# Mutating a nanobody against a cyanobacterial DUF1330 domain-containing protein

Target, the DUF1330 domain-containing protein: MTQPAFLFVRARVLDPKQFALYVRGVGPLTAKYGGHYRVLGGTQTVLEGDWTEDWRIVISEWPSREAALTFWNSSEYVELKKLREGAAEATVLLLDGQASIELDRA

Starting nanobody (numbered sequentially along the chain): QVQLVESGGGLVQAGGSLRLSCVVSGSSYYILNGGWYRQAPGKQRELVAAITSDGRTNYVDSVKGRFTISKDNAKKTVYLQMNSLKPEDTADYFCNLEILNFGLLDVWGQGTQVTVSS

Computed backbone of the complex, before any changes:
Amino acid sequence: MTQPAFLFVRARVLDPKQFALYVRGVGPLTAKYGGHYRVLGGTQTVLEGDWTEDWRIVISEWPSREAALTFWNSSEYVELKKLREGAAEATVLLLDGQASIELDRA
Amino acid sequence: QVQLVESGGGLVQAGGSLRLSCVVSGSSYYILNGGWYRQAPGKQRELVAAITSDGRTNYVDSVKGRFTISKDNAKKTVYLQMNSLKPEDTADYFCNLEILNFGLLDVWGQGTQVTVSS
């Protein structure tokens, strides 16, 4: 049974014009490999704890961990990622997910 | 959750001037490409002026020499300076921007009415 996976990104842009070159390519490439954006650097509301920097969150959903890694390791993405070197600071995590979680059944 | 807010429209006499502003909500967005469109009653929406990320501009022939588009990313704003206004310029004016926010967003404003009286 294939479970969904997520690429979770915490990032901030240092050079917007250069970063835009990366962004123009990464959207179509994400779609080509089966990814779907769920959070794309939008408004953030802190409900608890400290979040004191201008970091933004990007989350994409993938049909499987393998699909996300195929994208990440593709020659197309490896070349494209060079366009964001020095243009943004990023931390990228691959997270396993589930189609649904019913905690009250545990 | 990006919104564009247009302002600066209104009623003006022929030969007058108006300056339209299109402001992007939020402080984290960067304007790449922008444009102003207009739509008169019963007509199709038409491009009036465009500005690219590198600052190149383009205008419909009927406004060349009278209208100037400009962009200020520090203020997150695109402007349309409209001089020597004519009754034929009467329309709803709409801002359309391509905005960088970790993706590329194509966003439309709600519009602002310009009415030029003779």
């Amino acid at each position: 049974m294939t479970q969904p996976a997520f690429l979770f990104v915490r990032a901030r842009v240092l050079d917007p014009k250069q970063f835009a070159l990366y962004v123009r390519g990464v959207g179509p490439l994400t779609a080509k490999y089966g990814g779907h954006y769920r959070v794309l650097g939008g408004t953030q509301t802190v409900l608890e704890g400290d979040w004191t920097e201008d970091w933004r969150i990007v989350i994409s959903e993938w049909p499987s961990r393998e699909a996300a890694l195929t994208f990440w390791n593709s020659s197309e993405y490896v070349e494209l990622k060079k366009l964001r070197e020095g243009a943004a600071e990023a931390t990228v995590l691959l997270l396993d997910g589930q189609a649904s979680i019913e905690l009250d059944r545990a | 959750q990006v919104q564009l807010v247009e302002s600066g429209g209104g009623l003006v006499q022929a030969g007058g001037s108006l300056r339209l502003s299109c402001v992007v909500s939020g402080s984290s967005y960067y304007i790449l490409n922008g444009g102003w469109y207009r739509q008169a009653p019963g007509k199709q929406r038409e491009l009036v002026a465009a500005i690219t990320s590198d600052g190149r501009t383009n205008y419909v022939d009927s406004v060349k020499g009278r209208f100037t588009i400009s962009k200020d990313n520090a203020k997150k704003t695109v402007y349309l300076q409209m001089n020597s206004l004519k009754p034929e310029d009467t329309a709803d004016y709409f801002c359309n921007l391509e905005i960088l926010n970790f993706g590329l967003l194509d966003v439309w404003g709600q519009g602002t009415q310009v009415t030029v009286s003779s």

All structures and binding outcomes here were computed, and none was measured in an assay.

## CDR3 and its neighbours at the target's helix and strands

Round 1 introduced L32F, S53G, N101F and G103S, and the nanobody was predicted to bind far less strongly. It had no reliable docked position. In the starting design, binder Leu32 had rested on target Ala20, and binder Asn101 had hydrogen-bonded to the backbone of target Gly41. Phenylalanine cannot make that bond and may have crowded Ala20, but no single mutation could be blamed.

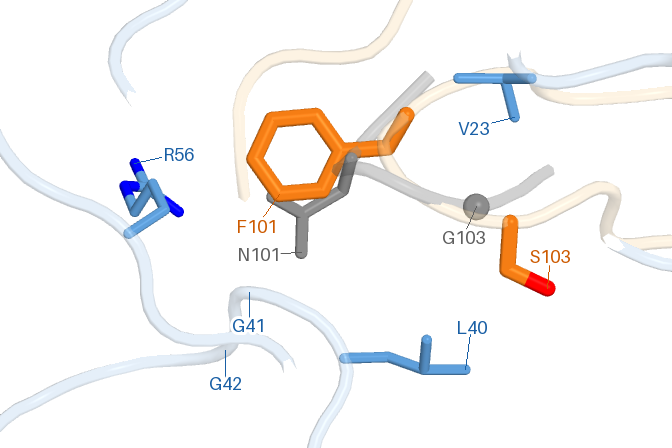
N101F and G103S near target Val23, Leu40, Gly41 and Arg56, with old side chains gray, new ones orange and target residues blue. Only one of the repeated predictions is pictured each time, with dashes for its possible hydrogen bonds; only those that persist from model to model count as bonds in the text.

The bottom line on round 2, F102L and L104I, was improved predicted binding. Like the phenylalanine before it, binder Leu102 touched target Ala11, Phe19, Arg56 and Val58, but it exchanged Val13 for Gly41 and Ile57. Binder Ile104 kept target Val23 and Arg24 and added Ala20. Both CDR3 positions stayed hydrophobic, so a better fit in shape was the likely explanation. This became the running best.

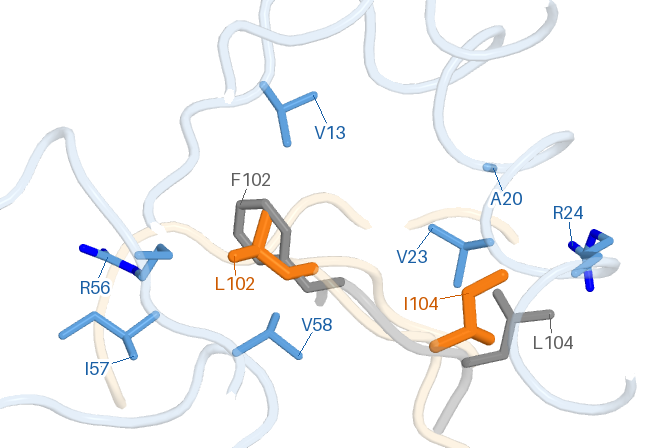
F102L and L104I with target Val13, Ala20, Val23, Arg24, Arg56, Ile57 and Val58.

Against the running best, round 3's Y30V, S53G and L100V were predicted to leave a much poorer binder. The model could not place it with confidence. Binder Tyr30 had lain against target Pro16, and binder Leu100 against Pro16 and Phe19. Shortening both at once may have uncovered too much of that helix.

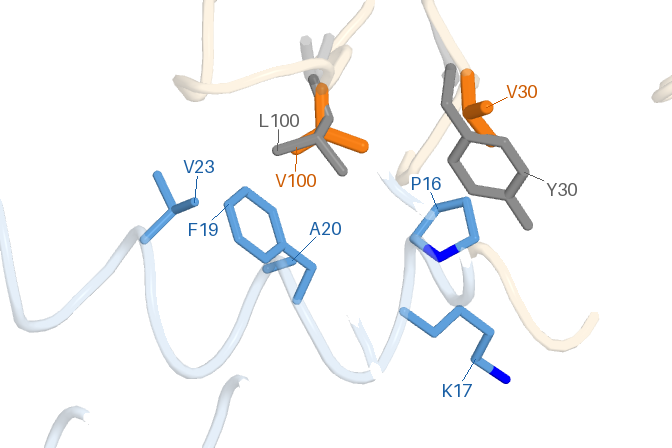
L100V and Y30V with target Pro16, Lys17, Phe19, Ala20 and Val23.

With L32F and I104L in round 4, the nanobody was expected to bind far more weakly. No dependable complex emerged. I104L only restored the starting residue, so suspicion fell on L32F, whose ring may not have fitted where binder Leu32 met target Ala20.

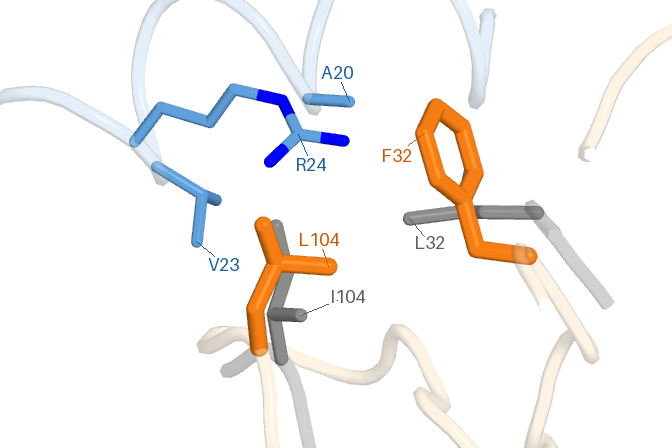
I104L and L32F with target Ala20, Val23 and Arg24.

For round 5, S27T, Y30F and D54Y, the verdict was much poorer predicted binding. Binder Ser27 had hydrogen-bonded to target Arg56, Tyr30 had covered target Pro16, and binder Asp54 had grazed target Lys17. The CDR1 mutations were conservative, whereas D54Y removed a negative charge near a lysine. Without a trustworthy pose, the cause stayed open.

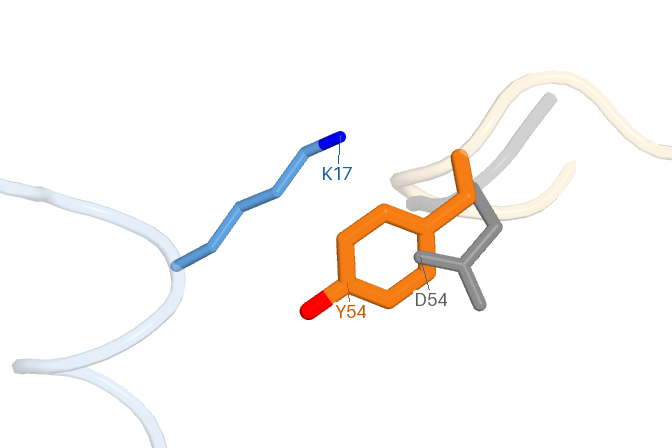
D54Y near target Lys17, with the variant laid onto the earlier design's pose.

## CDR1 and the hydrophobic site around target Phe19

Round 6's S28Y and L102I were predicted to leave a poorer binder than the running best. Binder Ser28 had brushed target Arg56, while the tyrosine found no lasting partner. Binder Ile102 kept target Phe19, Arg56 and Val58 and gained Leu40, but lost Ala11, Gly41 and Ile57. Branching next to the backbone may have limited its reach.

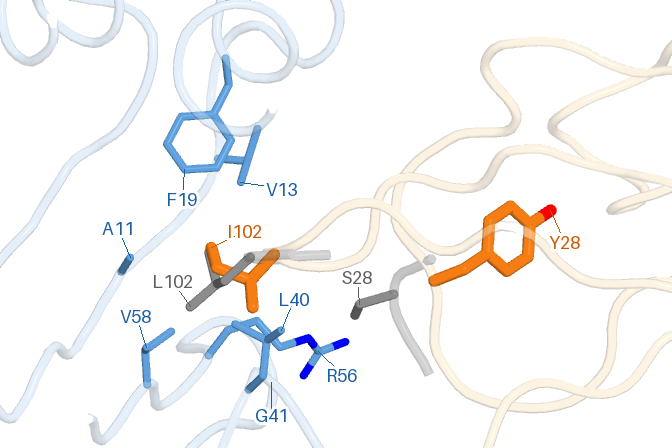
L102I and S28Y with target Ala11, Val13, Phe19, Leu40, Gly41, Arg56 and Val58.

Given S28E, Y30L and E98M in round 7, the nanobody was modelled as binding far less strongly. Its placement became uncertain. Methionine could not maintain the salt bridge from binder Glu98 to target Arg24, and Y30L removed the ring beside target Pro16. Either loss could have outweighed any benefit of an acid near target Arg56.

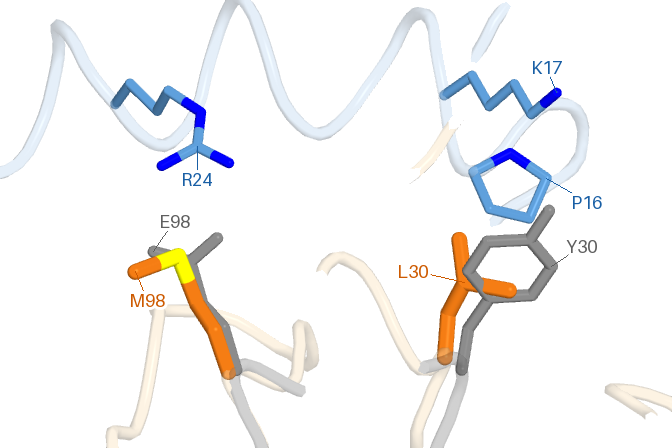
Y30L and E98M near target Pro16, Lys17 and Arg24, with the variant laid onto the earlier design's pose.

Round 8 combined S53G, L100I, N101F and L102I, and the bottom line was a steep fall in predicted binding. There was no credible docking to inspect. The mutations altered the CDR3 stretch that had touched target Pro16, Phe19, Gly41 and Val58, and again removed binder Asn101's hydrogen bond. S53G had also featured in earlier collapses, so CDR3 was not necessarily responsible.

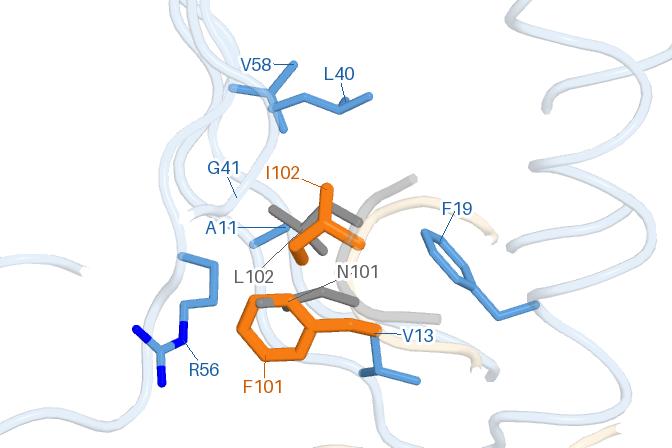
L102I and N101F with target Ala11, Val13, Phe19, Leu40, Gly41, Arg56 and Val58.

Relative to the running best, S27L, S28Q, Y29S and Y30L in round 9 were predicted to make a far poorer binder. The model settled on no convincing arrangement. This rewrite of CDR1 removed Ser27's hydroxyl, which had bonded to target Arg56, along with the Tyr29 ring near target Gly41 to Thr43 and the Tyr30 ring on target Pro16.

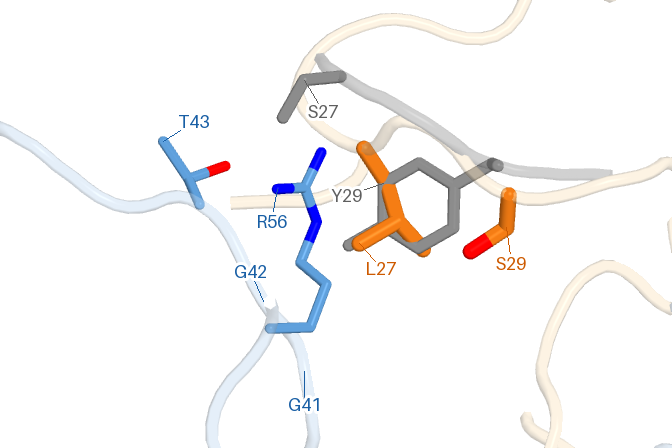
Y29S and S27L near target Gly41, Gly42, Thr43 and Arg56, with the variant laid onto the earlier design's pose.

Mutated by S28N, D54N and L102K in round 10, the nanobody was expected to bind much less strongly. Its position was again unresolved. Lysine at binder position 102 would have brought a positive charge into a largely hydrophobic site beside target Arg56, a plausible culprit. D54N also neutralised the acid near target Lys17.

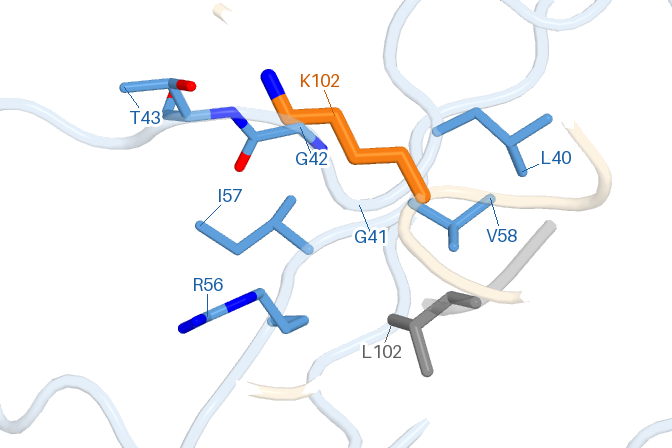
L102K near target Leu40, Gly41, Arg56, Ile57 and Val58, with the variant laid onto the earlier design's pose.

Round 11, with Y30K, L32Y, N101L and L102A, came down to far poorer predicted binding. No reliable complex was found. Alanine was probably too short to fill binder Leu102's place against target Phe19 and Val58. The other mutations replaced the binder's partners for target Pro16, Ala20 and Gly41, so the damage could not be apportioned.

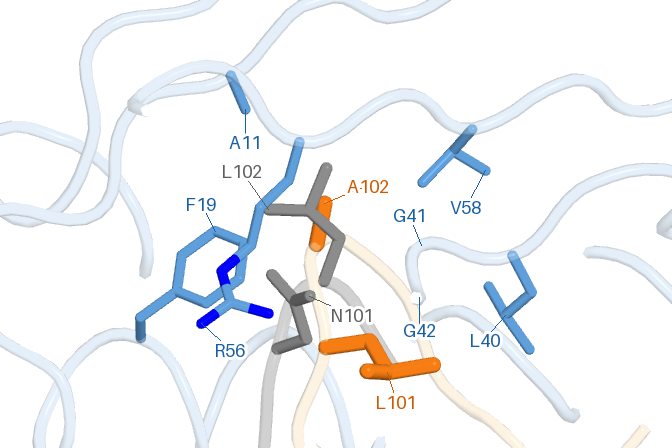
L102A and N101L with target Ala11, Phe19, Leu40, Gly41, Arg56 and Val58.

## Binder positions 100 and 28, facing the helix and target Arg56

Against the running best, round 12's G55D, L100V and G103R were predicted to leave a better binder. Binder Val100 sat on target Ala20, where leucine had reached Pro16 and Phe19. Binder Arg103 leaned on target Leu40, which glycine had only skimmed, presumably using the nonpolar stem of its side chain. Binder Asp55 made no steady contact.

Some packing was lost, from binder Asn101 to target Gly41 and from Leu102 to target Ile57, so the contacts only partly explained the gain. All three mutations were carried forward, and the result suggested that L100V alone had not sunk round 3.

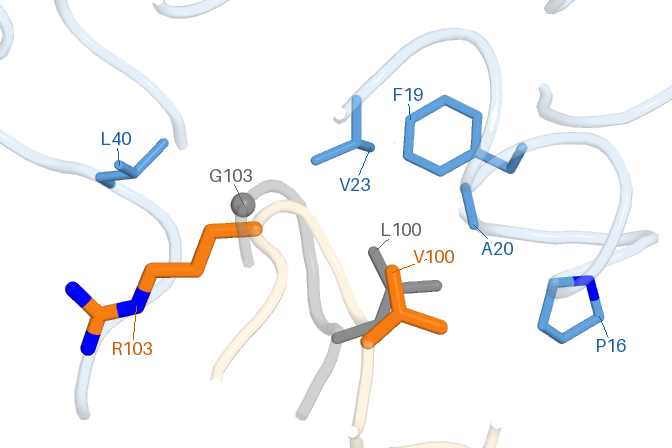
L100V and G103R with target Pro16, Phe19, Ala20, Val23 and Leu40.

With S28L and V100L in round 13, the nanobody was predicted to bind less strongly. Yet binder Leu28 touched target Asp54 and Arg56, and binder Leu100 spread across target Pro16, Phe19, Ala20 and Val23. Wider contact did not account for the result, though a greasy side chain beside two charged residues may have been a poor match.

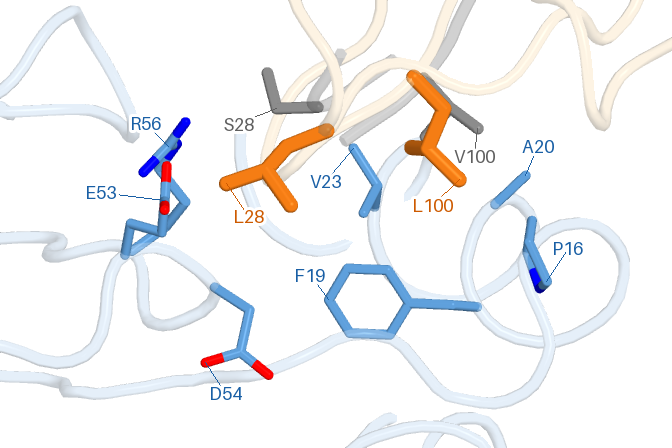
V100L and S28L with target Pro16, Phe19, Ala20, Val23, Asp54 and Arg56.

The bottom line on round 14, the binder mutations S28D, R56G and D106N, was stronger predicted binding. Binder Asp28 formed a salt bridge with target Arg56, which serine had merely brushed. Binder positions 56 and 106 had no steady target contact before or after. The charge pair was the likeliest source of the gain, although it was not tested alone, and this design became the running best.

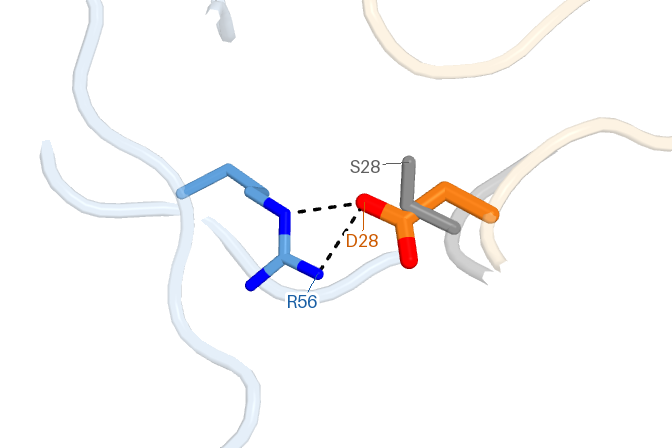
S28D with target Arg56.

## CDR2 beside target Lys17

Round 15's T52D, S53T and I99L were predicted to leave the binder about level with the running best. Binder Thr53 pressed against target Lys17, which serine had scarcely reached, while positions 52 and 99 stayed out of steady contact. The mutations were not kept.

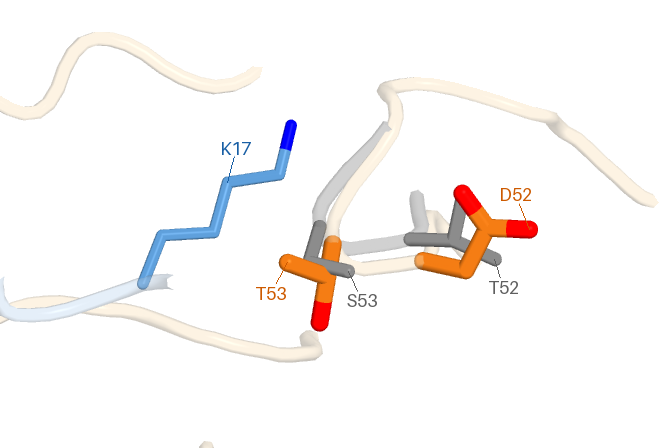
S53T and T52D with target Lys17.

With only T52D and S53T in round 16, the nanobody was again expected to bind about as strongly as the running best. Binder Thr53 made the same contact with target Lys17, and Asp52 had no lasting partner. I99L therefore seemed to have mattered little, and the running best stood.

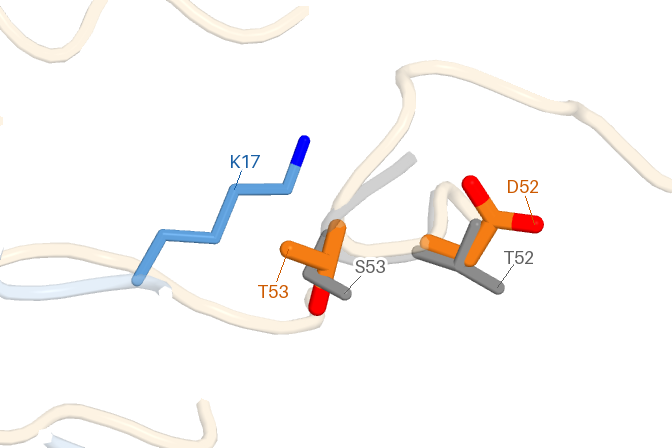
S53T and T52D with target Lys17.

## The CDR3 side chains at 98, 102 and 104

For round 17, Y29W, T52D, N58K and L102M, the verdict was improved predicted binding. Binder Leu102 had by then been touching target Phe19, Arg56 and Val58. Methionine kept those and added Ala11, Leu40 and Gly41, perhaps because its flexible, unbranched chain followed the surface better. Binder Val100 also picked up target Val23. The other mutated positions made no steady contact, which pointed to L102M without isolating it. All four were carried forward.

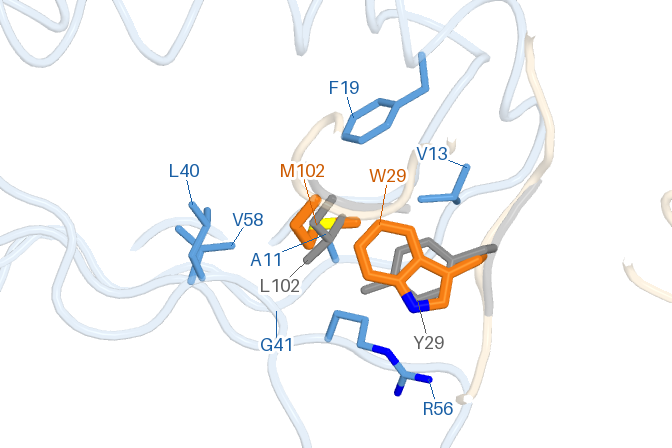
L102M and Y29W with target Ala11, Val13, Phe19, Leu40, Gly41, Arg56 and Val58.

Against the running best, round 18's E98W and I104E were predicted to leave a far poorer binder. Binder Trp98 lost the salt bridge to target Arg24 and gained no stable contact. Binder Glu104 formed its own bridge to Arg24 but gave up isoleucine's hold on target Val23. Moving the acid apparently did not make up for what was lost at the two positions.

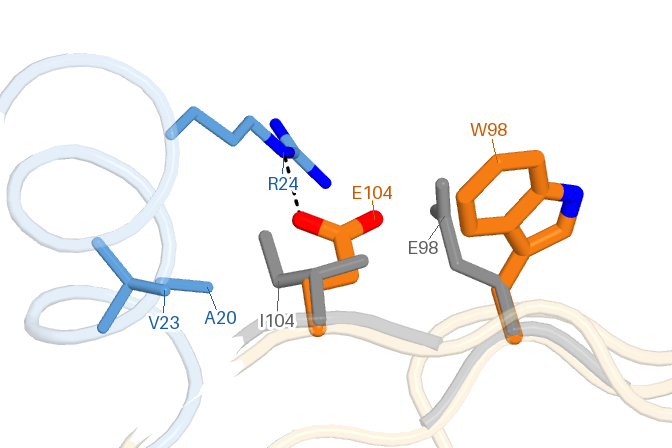
I104E and E98W with target Ala20, Val23 and Arg24.

## What this target wants from a binder

The best design came from round 17. It was predicted to bind far better than the starting nanobody, with a confidently modelled interface.

Final sequence: QVQLVESGGGLVQAGGSLRLSCVVSGSDWYILNGGWYRQAPGKQRELVAAIDSDDGTKYVDSVKGRFTISKDNAKKTVYLQMNSLKPEDTADYFCNLEIVNMRILNVWGQGTQVTVSS

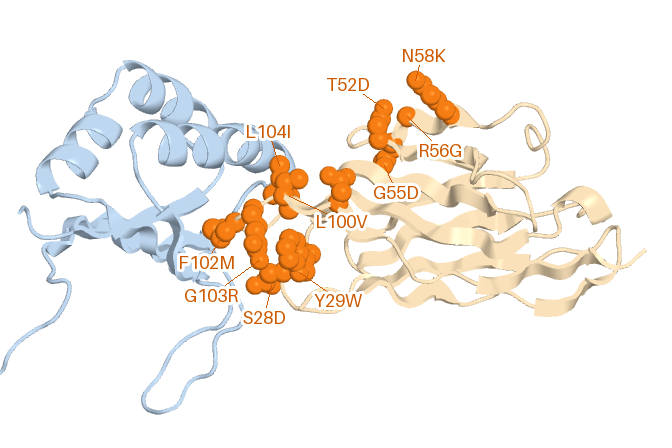
The whole final complex, with the target pale blue, the binder pale orange and side chains that differ from the start as orange spheres.

The predictions favored a hydrophobic centre supplied by CDR3. Binder position 102 did best with a flexible nonpolar side chain, with methionine reaching target Ala11, Phe19, Leu40, Gly41, Arg56 and Val58. Compact Val100 and Ile104 covered the target's helix at Ala20, Val23 and Arg24, while binder Arg103 lay against target Leu40. From CDR1, Tyr30 met target Pro16 and Lys17, and Leu32 met Ala20.

Around that centre, they favored acids facing the target's basic residues: binder Asp28 with target Arg56, binder Asp54 with target Lys17, and binder Glu98 with target Arg24.

They disfavored designs with lysine, alanine or isoleucine at binder position 102, an acid at 104, an aromatic ring at 32, leucine or tyrosine at 28, or glycine at 53. The same went for replacing Tyr30, Asp54, Glu98 or Asn101. Every mutation came with others, so these were warnings about combinations rather than verdicts on single residues.